# Shaping a minibinder for a YHS domain-containing protein

The target, a YHS domain-containing protein from Algisphaera agarilytica: MTAPQALSQADGNVDKNGVAIKGYDPVAYFPDHGGEATKGKKDITAEYNGAVYRFASEANRDVFLSDPEAYAPAYGGWCAYAMADGKPVTVDPKRFEVHDGRLFLFYRDWFTDTLKPWQKDRDTLRDRADRAWSEIVEESEG

The starting minibinder: DKELVEELARLLKKYENKPATEEIVQEYRELKRKFAKRGLNTYPIEVTIKPLMEEIARLEAQQ

Modelled complex:
Amino acid sequence: MTAPQALSQADGNVDKNGVAIKGYDPVAYFPDHGGEATKGKKDITAEYNGAVYRFASEANRDVFLSDPEAYAPAYGGWCAYAMADGKPVTVDPKRFEVHDGRLFLFYRDWFTDTLKPWQKDRDTLRDRADRAWSEIVEESEG
Amino acid sequence: DKELVEELARLLKKYENKPATEEIVQEYRELKRKFAKRGLNTYPIEVTIKPLMEEIARLEAQQ
Repeated sequence: MTAPQALSQADGNVDKNGVAIKGYDPVAYFPDHGGEATKGKKDITAEYNGAVYRFASEANRDVFLSDPEAYAPAYGGWCAYAMADGKPVTVDPKRFEVHDGRLFLFYRDWFTDTLKPWQKDRDTLRDRADRAWSEIVEESEG
Repeated sequence: DKELVEELARLLKKYENKPATEEIVQEYRELKRKFAKRGLNTYPIEVTIKPLMEEIARLEAQQ
């Protein structure tokens, strides 16, 4: 291992193989690239910030590689609503919002859909989540 | 675990549109304890308790 920058360890929501977003394509969520939650293929991948991203097409991977920061999910792929409380909570990759050019993912189960309360107070919750995430990243780097 | 998930669904329905009380919160806390003992995800219960506690605090401040 010769890349010390790889220690910018993903505090991110990845599985045991390092795969982000449960293998969903981060580019496909954006309106210009489909606007839908779309599963990526195992063999079309790129690594960014310690996470492995899968893509539905090579074109989407090329888009991601041109600007990974623009397409990677906010908060390392943790639930945006829960991140407003500083909690890294997993997500349903089918529950998402692209807002102001940013991809947000949300926890959902039978009882709970965190996208709904997020949308009621988006600006406040986003500002809190941004702060909480910044603190998490700073602490893991220190 | 199916029975605990069904108990949560029952409590959510039972307390739909009811004013928040400490008794309701305690019932959810007990269920959270049972979920934790079984290794079940407690976040759905946590996200239910938080706004109840905030409402109780608001009502007490208004009194």

The target site combines helical residues, including Tyr81, Ala82 and Asp85, with loops bearing Lys87, Val89, Tyr107, Trp110, Phe111 and Thr112. Initially, binder helix 1 meets Trp110 and Phe111, while a loop and helix 3 cover the rest. The binder has 63 residues, so higher numbers always belong to the target.

Every structure and binding verdict here comes from computation, not experiment. Each step starts from the running best and is compared with it.

## The helices and the loop around target Phe111

Step 1. Binder Leu8 and Leu12 pack against Phe111, and Glu46 forms a salt bridge with Lys87. What would you expect from L8A, L12T and E46R together?

Result: Expect weaker binding; the model cannot place the binder confidently. Reduced hydrophobic cover and a positive charge facing Lys87 could each contribute.

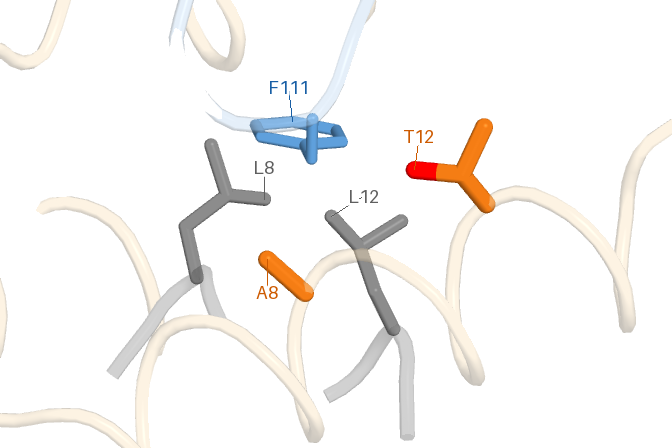
L8A and L12T near target Phe111, with old side chains gray, new ones orange and target residues blue. Each close-up shows one of several predicted models, with close polar atoms joined by dashes; only those that persist from model to model count as bonds in the text.

Step 2. Binder Pro44, in helix 3, rests on Tyr107; Arg33 and Leu59 make no steady target contact. Is combining R33A, P44G and L59R beneficial, detrimental or neutral?

Result: Beneficial, with a large predicted gain, and all three changes are kept. The Gly44 backbone hydrogen-bonds to Thr112. Leu8 and Leu12 now reach Trp110, while Val5 leaves Phe111. Removing the proline ring may allow closer seating, though this step cannot apportion credit.

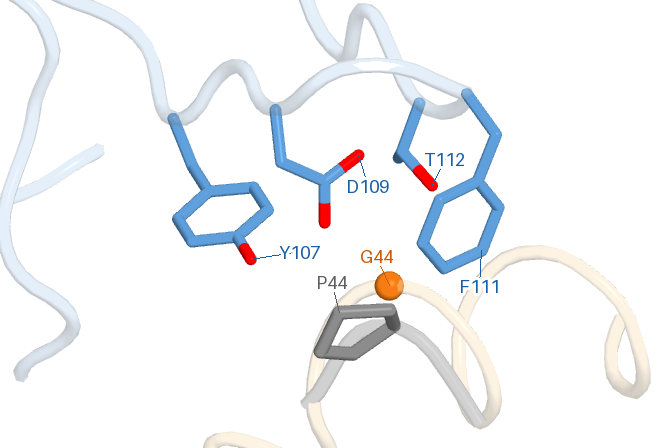
P44G beside target Tyr107, Asp109, Phe111 and Thr112.

Step 3. Binder Gly44 meets Thr112 through its backbone. Does G44T disrupt association?

Result: Yes, predicted association is far weaker. Thr44 also hydrogen-bonds to Thr112, but Leu8, Ala9 and Leu12 lose Trp110 as Val5 and Ala9 move onto Phe111. A side chain here seems to shift how the binder sits.

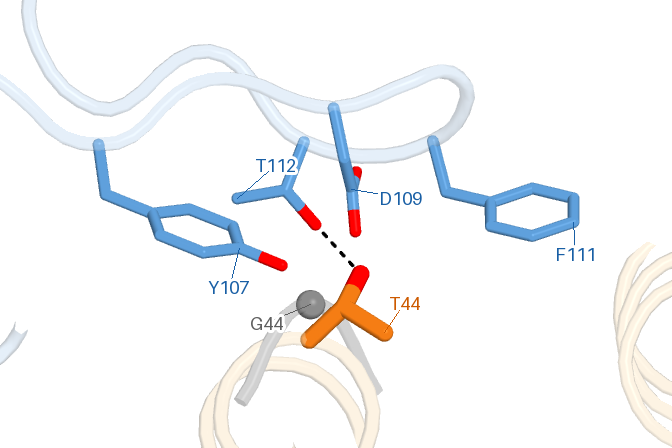
G44T beside target Tyr107, Asp109, Phe111 and Thr112.

Step 4. Binder Leu31, in helix 2, has no steady target contact. Would you expect L31I to help engagement?

Result: Yes, it is predicted to help, and joins the running best. Ile31 also stays clear of the target, so contacts do not explain the gain.

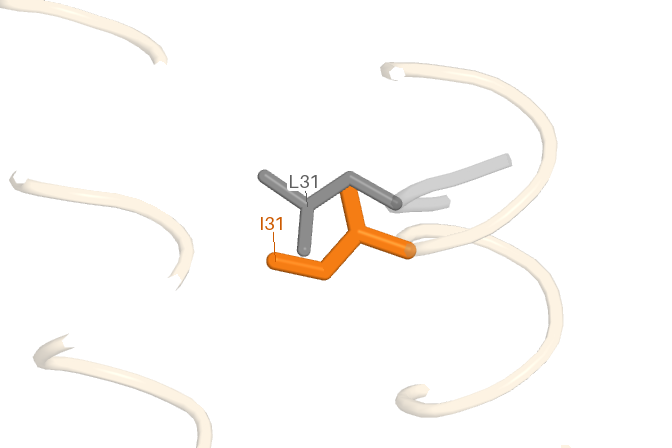
L31I, with no target residue close enough to be drawn.

## The binder loop and helix 3

Step 5. Binder Asn41, in the loop, grazes Tyr107. Tyr43 packs against Ala82, Val89 and Tyr107, and Thr48 brushes Phe111 and Thr112. Would N41W, Y43Q and T48Q raise or lower binding?

Result: Lower it sharply, by prediction, leaving no reliable pose. Glutamine may be a poor substitute for a ring on this hydrophobic patch, though the other changes could also interfere.

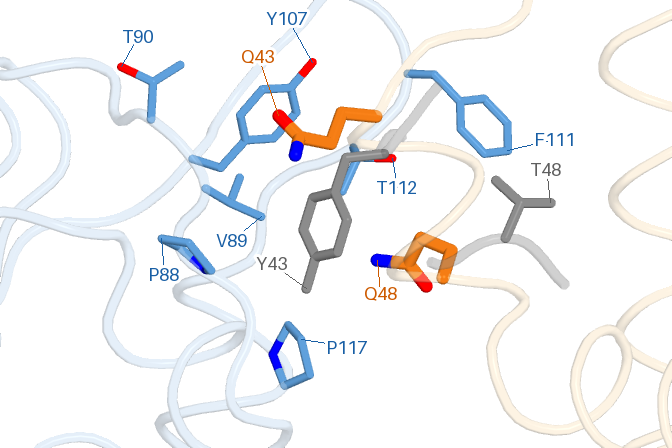
Y43Q and T48Q near target Val89, Tyr107, Phe111 and Thr112.

Step 6. Binder Gly44 bonds to Thr112, Thr48 lies at the edge of Phe111 and Thr112, and Gln62 has no steady partner. Will the G44P, T48K, Q62A variant bind worse?

Result: Yes, much worse in the model. Pro44 packs against Tyr107, Asp109 and Phe111 without the backbone bond, and Lys48 only skims Phe111. Asn41 gains a hydrogen bond to Tyr107, but Leu8, Ala9 and Leu12 lose Trp110. That loss echoes G44T, suggesting position 44 is again involved.

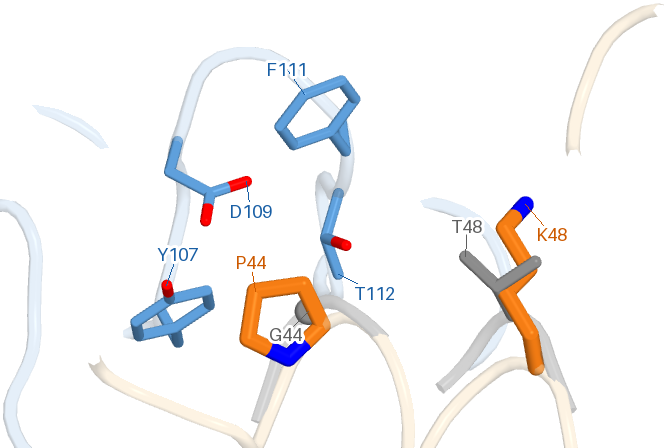
G44P and T48K near target Tyr107, Asp109, Phe111 and Thr112.

Step 7. Binder Leu8 contacts Trp110 and Phe111, Asn41 lightly touches Tyr107, and Glu46 pairs with Lys87. What would you expect from L8F, N41Y and E46D?

Result: Expect much weaker binding. Tyr41 packs against Val89, Thr90 and Tyr107 and hydrogen-bonds to the Thr90 backbone. However, Phe8 retains only Phe111, Asp46 has no steady partner, Ala9 and Leu12 lose Trp110, and Ile45 loses Phe111. The larger rings may win local contacts at the expense of overall fit.

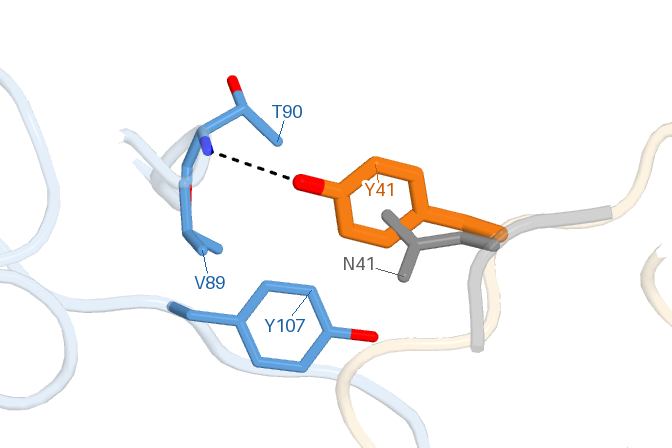
N41Y beside target Val89, Thr90 and Tyr107.

Step 8. Binder Tyr43 covers Ala82, Val89 and Tyr107, Glu46 pairs with Lys87, and Val47 rests on Thr112. Which label suits Y43L, E46A and V47Y: beneficial, detrimental or neutral?

Result: Strongly detrimental in the prediction, with the binder's placement uncertain. Leucine may underfill the space at 43 while tyrosine crowds 47, but neither effect is isolated from the removal of Glu46.

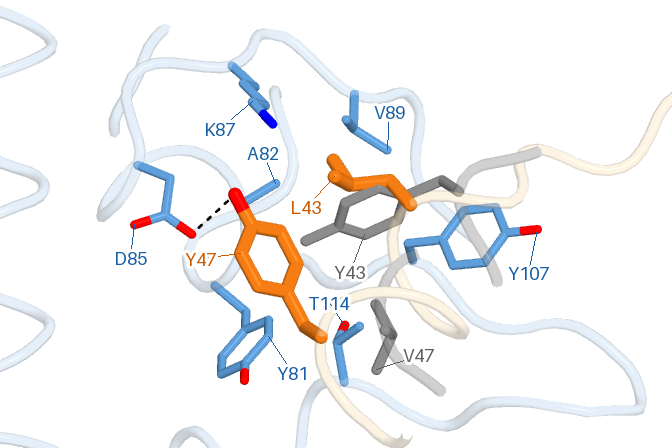
Y43L and V47Y near target Tyr81, Ala82, Val89, Tyr107 and Thr114.

## The aromatic loop and the charged edge

Step 9. Binder Ala9 touches Trp110 and Ile45 touches Phe111. Lys50 forms a salt bridge with Asp85, close to the like-charged Arg128. Do A9E, I45K and K50R disrupt association?

Result: Yes, severely, according to the model, which settles on no dependable pose. Burying charges against the aromatic rings would cost them their surrounding water, a plausible cause.

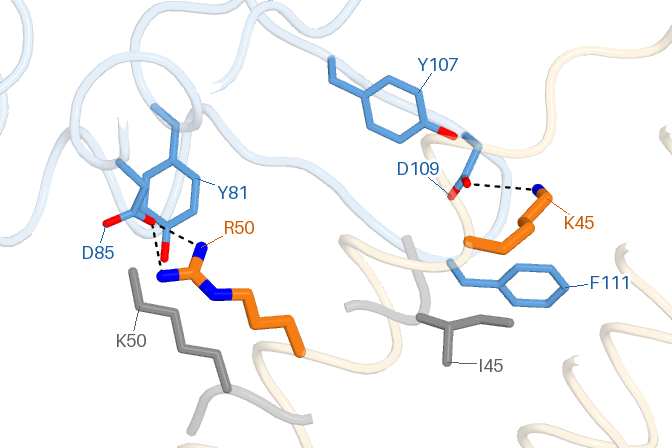
K50R and I45K near target Tyr81, Asp85, Tyr107, Asp109 and Phe111.

Step 10. Binder Leu8 packs against Trp110 and Phe111, Ile45 against Phe111, and Lys50 pairs with Asp85. Would you expect L8I, I45P and K50R to help engagement?

Result: No, they are predicted to hinder it greatly, and the docking arrangement is unresolved. Proline could distort helix 3, and isoleucine branches nearer the backbone than leucine, which may spoil the fit. The individual effects are unknown.

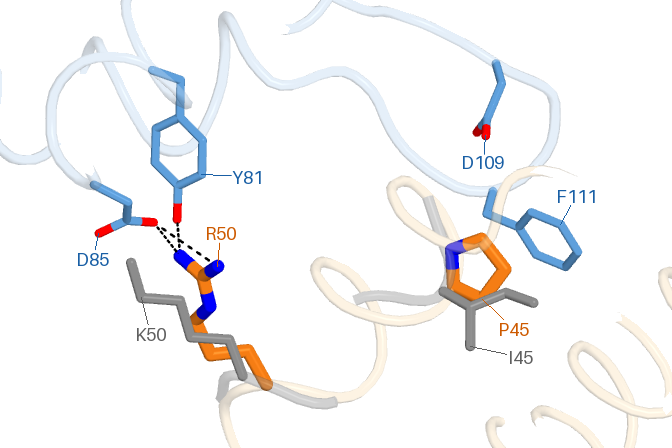
K50R and I45P near target Tyr81, Asp85, Asp109 and Phe111.

Step 11. Binder Ala9 meets Trp110, while Glu46 and Lys50 pair with Lys87 and Asp85 respectively. Would A9V, E46Y and K50R raise or lower binding?

Result: Lower it, by a wide predicted margin. Val9 still touches Trp110, Tyr46 lies against Lys87 without a salt bridge, and Arg50 keeps Asp85 while remaining near Arg128. Extra bulk or altered charge interactions may be responsible. K50R recurs in these setbacks, but never alone.

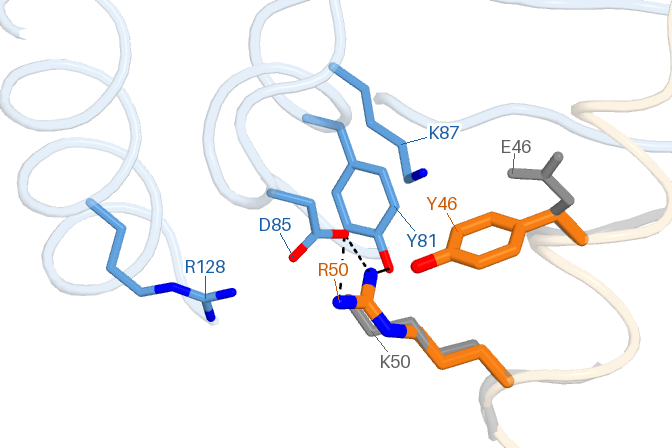
K50R and E46Y near target Tyr81, Asp85, Lys87 and Arg128.

## Around target Trp110

Step 12. Binder Val5, in helix 1, packs against Trp110. Will the V5Y variant bind worse?

Result: Yes, predicted binding is worse. Tyr5 still packs against Trp110, so the contacts offer no clear reason.

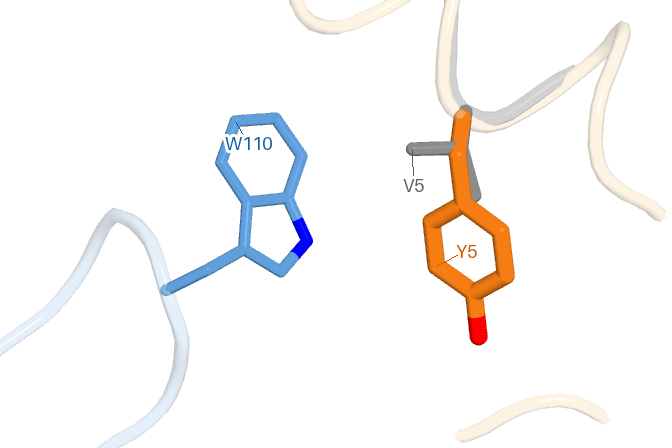
V5Y beside target Trp110.

Step 13. Binder Val5 rests on Trp110, while Tyr28 in helix 2 and Pro51 in helix 3 lack steady target contacts. What would you expect from V5Y with Y28F and P51L?

Result: Expect stronger binding; all three changes enter the running best. Tyr5 only brushes Trp110 and Phe28 stays off the target, but Leu51 packs against Pro117. Val47 gains Tyr81 and Thr114, and Asn41 hydrogen-bonds to Tyr107. Since V5Y alone was unfavorable, the gain probably involves one or both companions. Replacing proline may regularize helix 3 while adding hydrophobic contact.

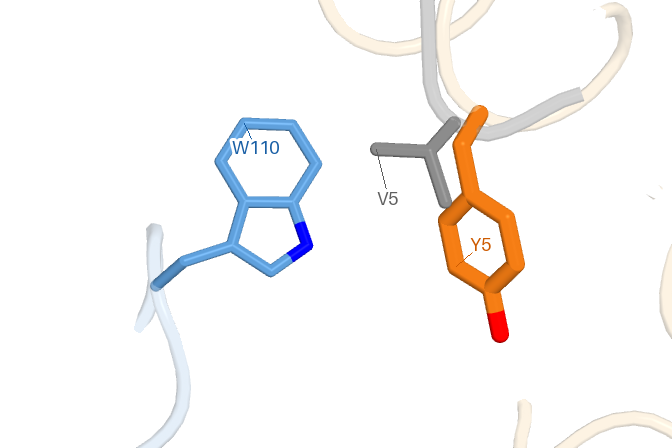
V5Y, made here in combination, beside target Trp110.

Step 14. Binder Leu12 lies against Trp110 and Phe111. Is L12K beneficial, detrimental or neutral?

Result: Detrimental, with a large predicted loss. Lys12 keeps Phe111 but loses Trp110, and Lys50 slips off Tyr81. A flexible, charged side chain apparently covers these rings less well than leucine.

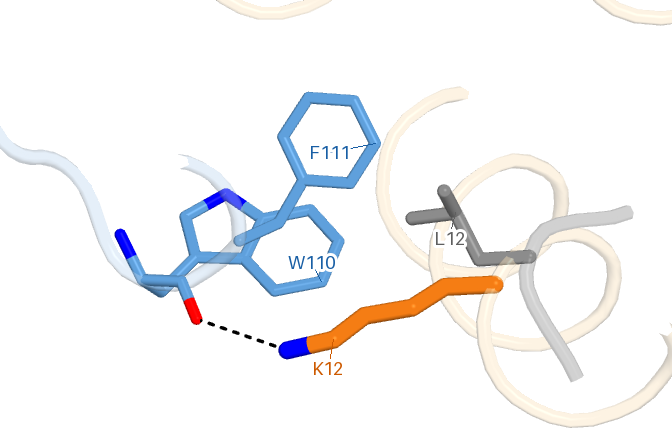
L12K beside target Trp110 and Phe111.

## Helix 3 along target Tyr81 and Lys87

Step 15. Binder Ala9 touches Trp110; Tyr43 contacts Ala82, Lys87, Val89 and Tyr107; Val47 meets Tyr81, Thr112 and Thr114. Do A9Q, Y43L and V47A disrupt association?

Result: Yes, predicted association falls steeply, and no trustworthy pose emerges. Shrinking the helix 3 side chains may leave gaps, while glutamine adds polarity beside Trp110.

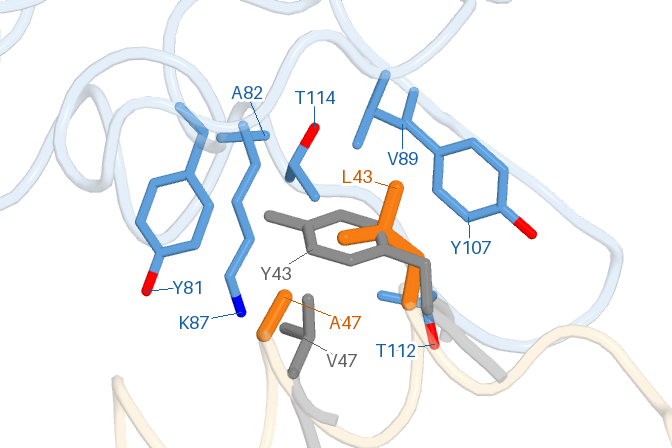
Y43L and V47A near target Tyr81, Ala82, Val89, Tyr107 and Thr112.

Step 16. Binder Val47 sits among Tyr81, Thr112 and Thr114. Would you expect V47M to help engagement?

Result: No, it is expected to hinder it greatly. Met47 keeps the same neighbors, but Asn41 loses its bond to Tyr107 and Ile45 leaves Phe111. Lys50 trades packing on Tyr81 for a hydrogen bond to it. The longer side chain may nudge helix 3 out of place.

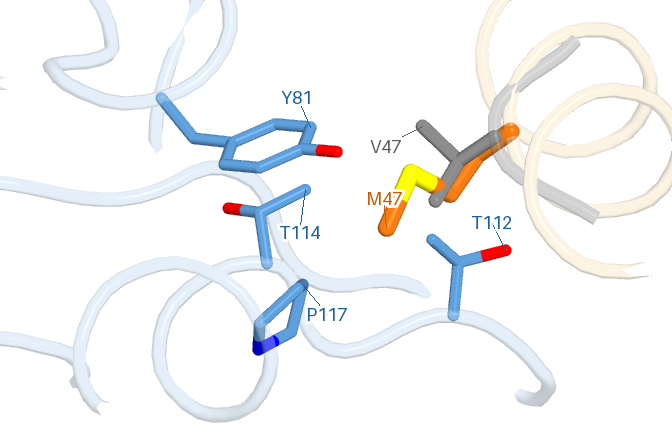
V47M among target Tyr81, Thr112, Thr114 and Pro117.

Step 17. Binder Glu46 forms a salt bridge with Lys87. Would E46D raise or lower binding?

Result: Neither; predicted binding is about unchanged, and Glu46 stays. The shorter Asp46 hardly reaches Lys87, suggesting that this bridge is dispensable. The loss in step 7 therefore more likely involves L8F or N41Y, although the running best differed then.

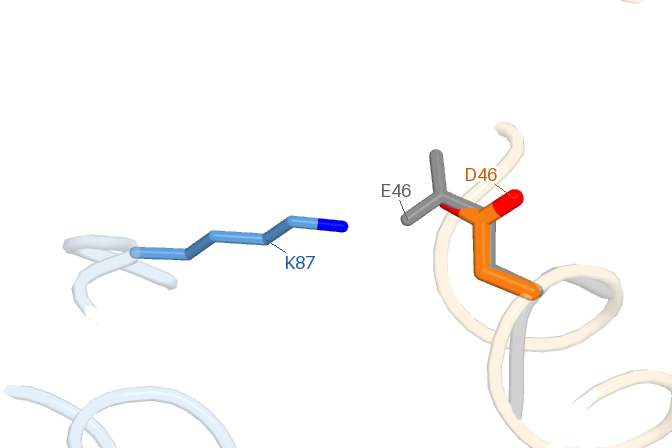
E46D beside target Lys87.

## What this target wants

The overall best comes from step 13 and carries V5Y, Y28F, L31I, R33A, P44G, P51L and L59R. Its modelled interface is confident, and its predicted binding is far better than the starting design's.

Its sequence: DKELYEELARLLKKYENKPATEEIVQEFREIKAKFAKRGLNTYGIEVTIKLLMEEIARREAQQ

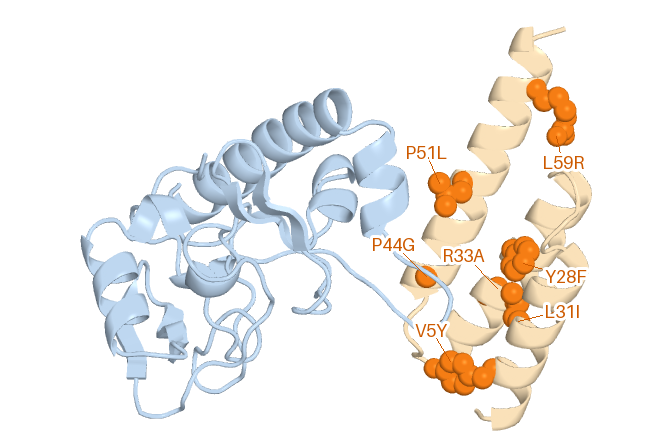
The final complex, with the target pale blue, the binder pale orange and side chains that differ from the start as orange spheres.

The predictions favor nonpolar cover for target Trp110 and Phe111, supplied by binder Leu8, Ala9, Leu12 and Ile45. They favor glycine at 44, with its backbone bonded to Thr112, and compact valine at 47, against Tyr81, Thr112 and Thr114. Single changes support Leu12, Gly44 and Val47 most directly.

Evidence from combined changes favors Tyr43 across Ala82, Val89 and Tyr107, Asn41 bonded to Tyr107, Leu51 against Pro117, and Lys50 paired with Asp85. At 46, either acidic residue appears acceptable. Away from the interface, isoleucine is preferred to leucine at 31.

The predictions argue against charges facing the aromatic loop, side chains at 44, longer residues at 47 and, less directly, losing the ring at 43. Across these steps, new local contacts seldom appear to make up for a disturbed fit around Trp110 and Phe111.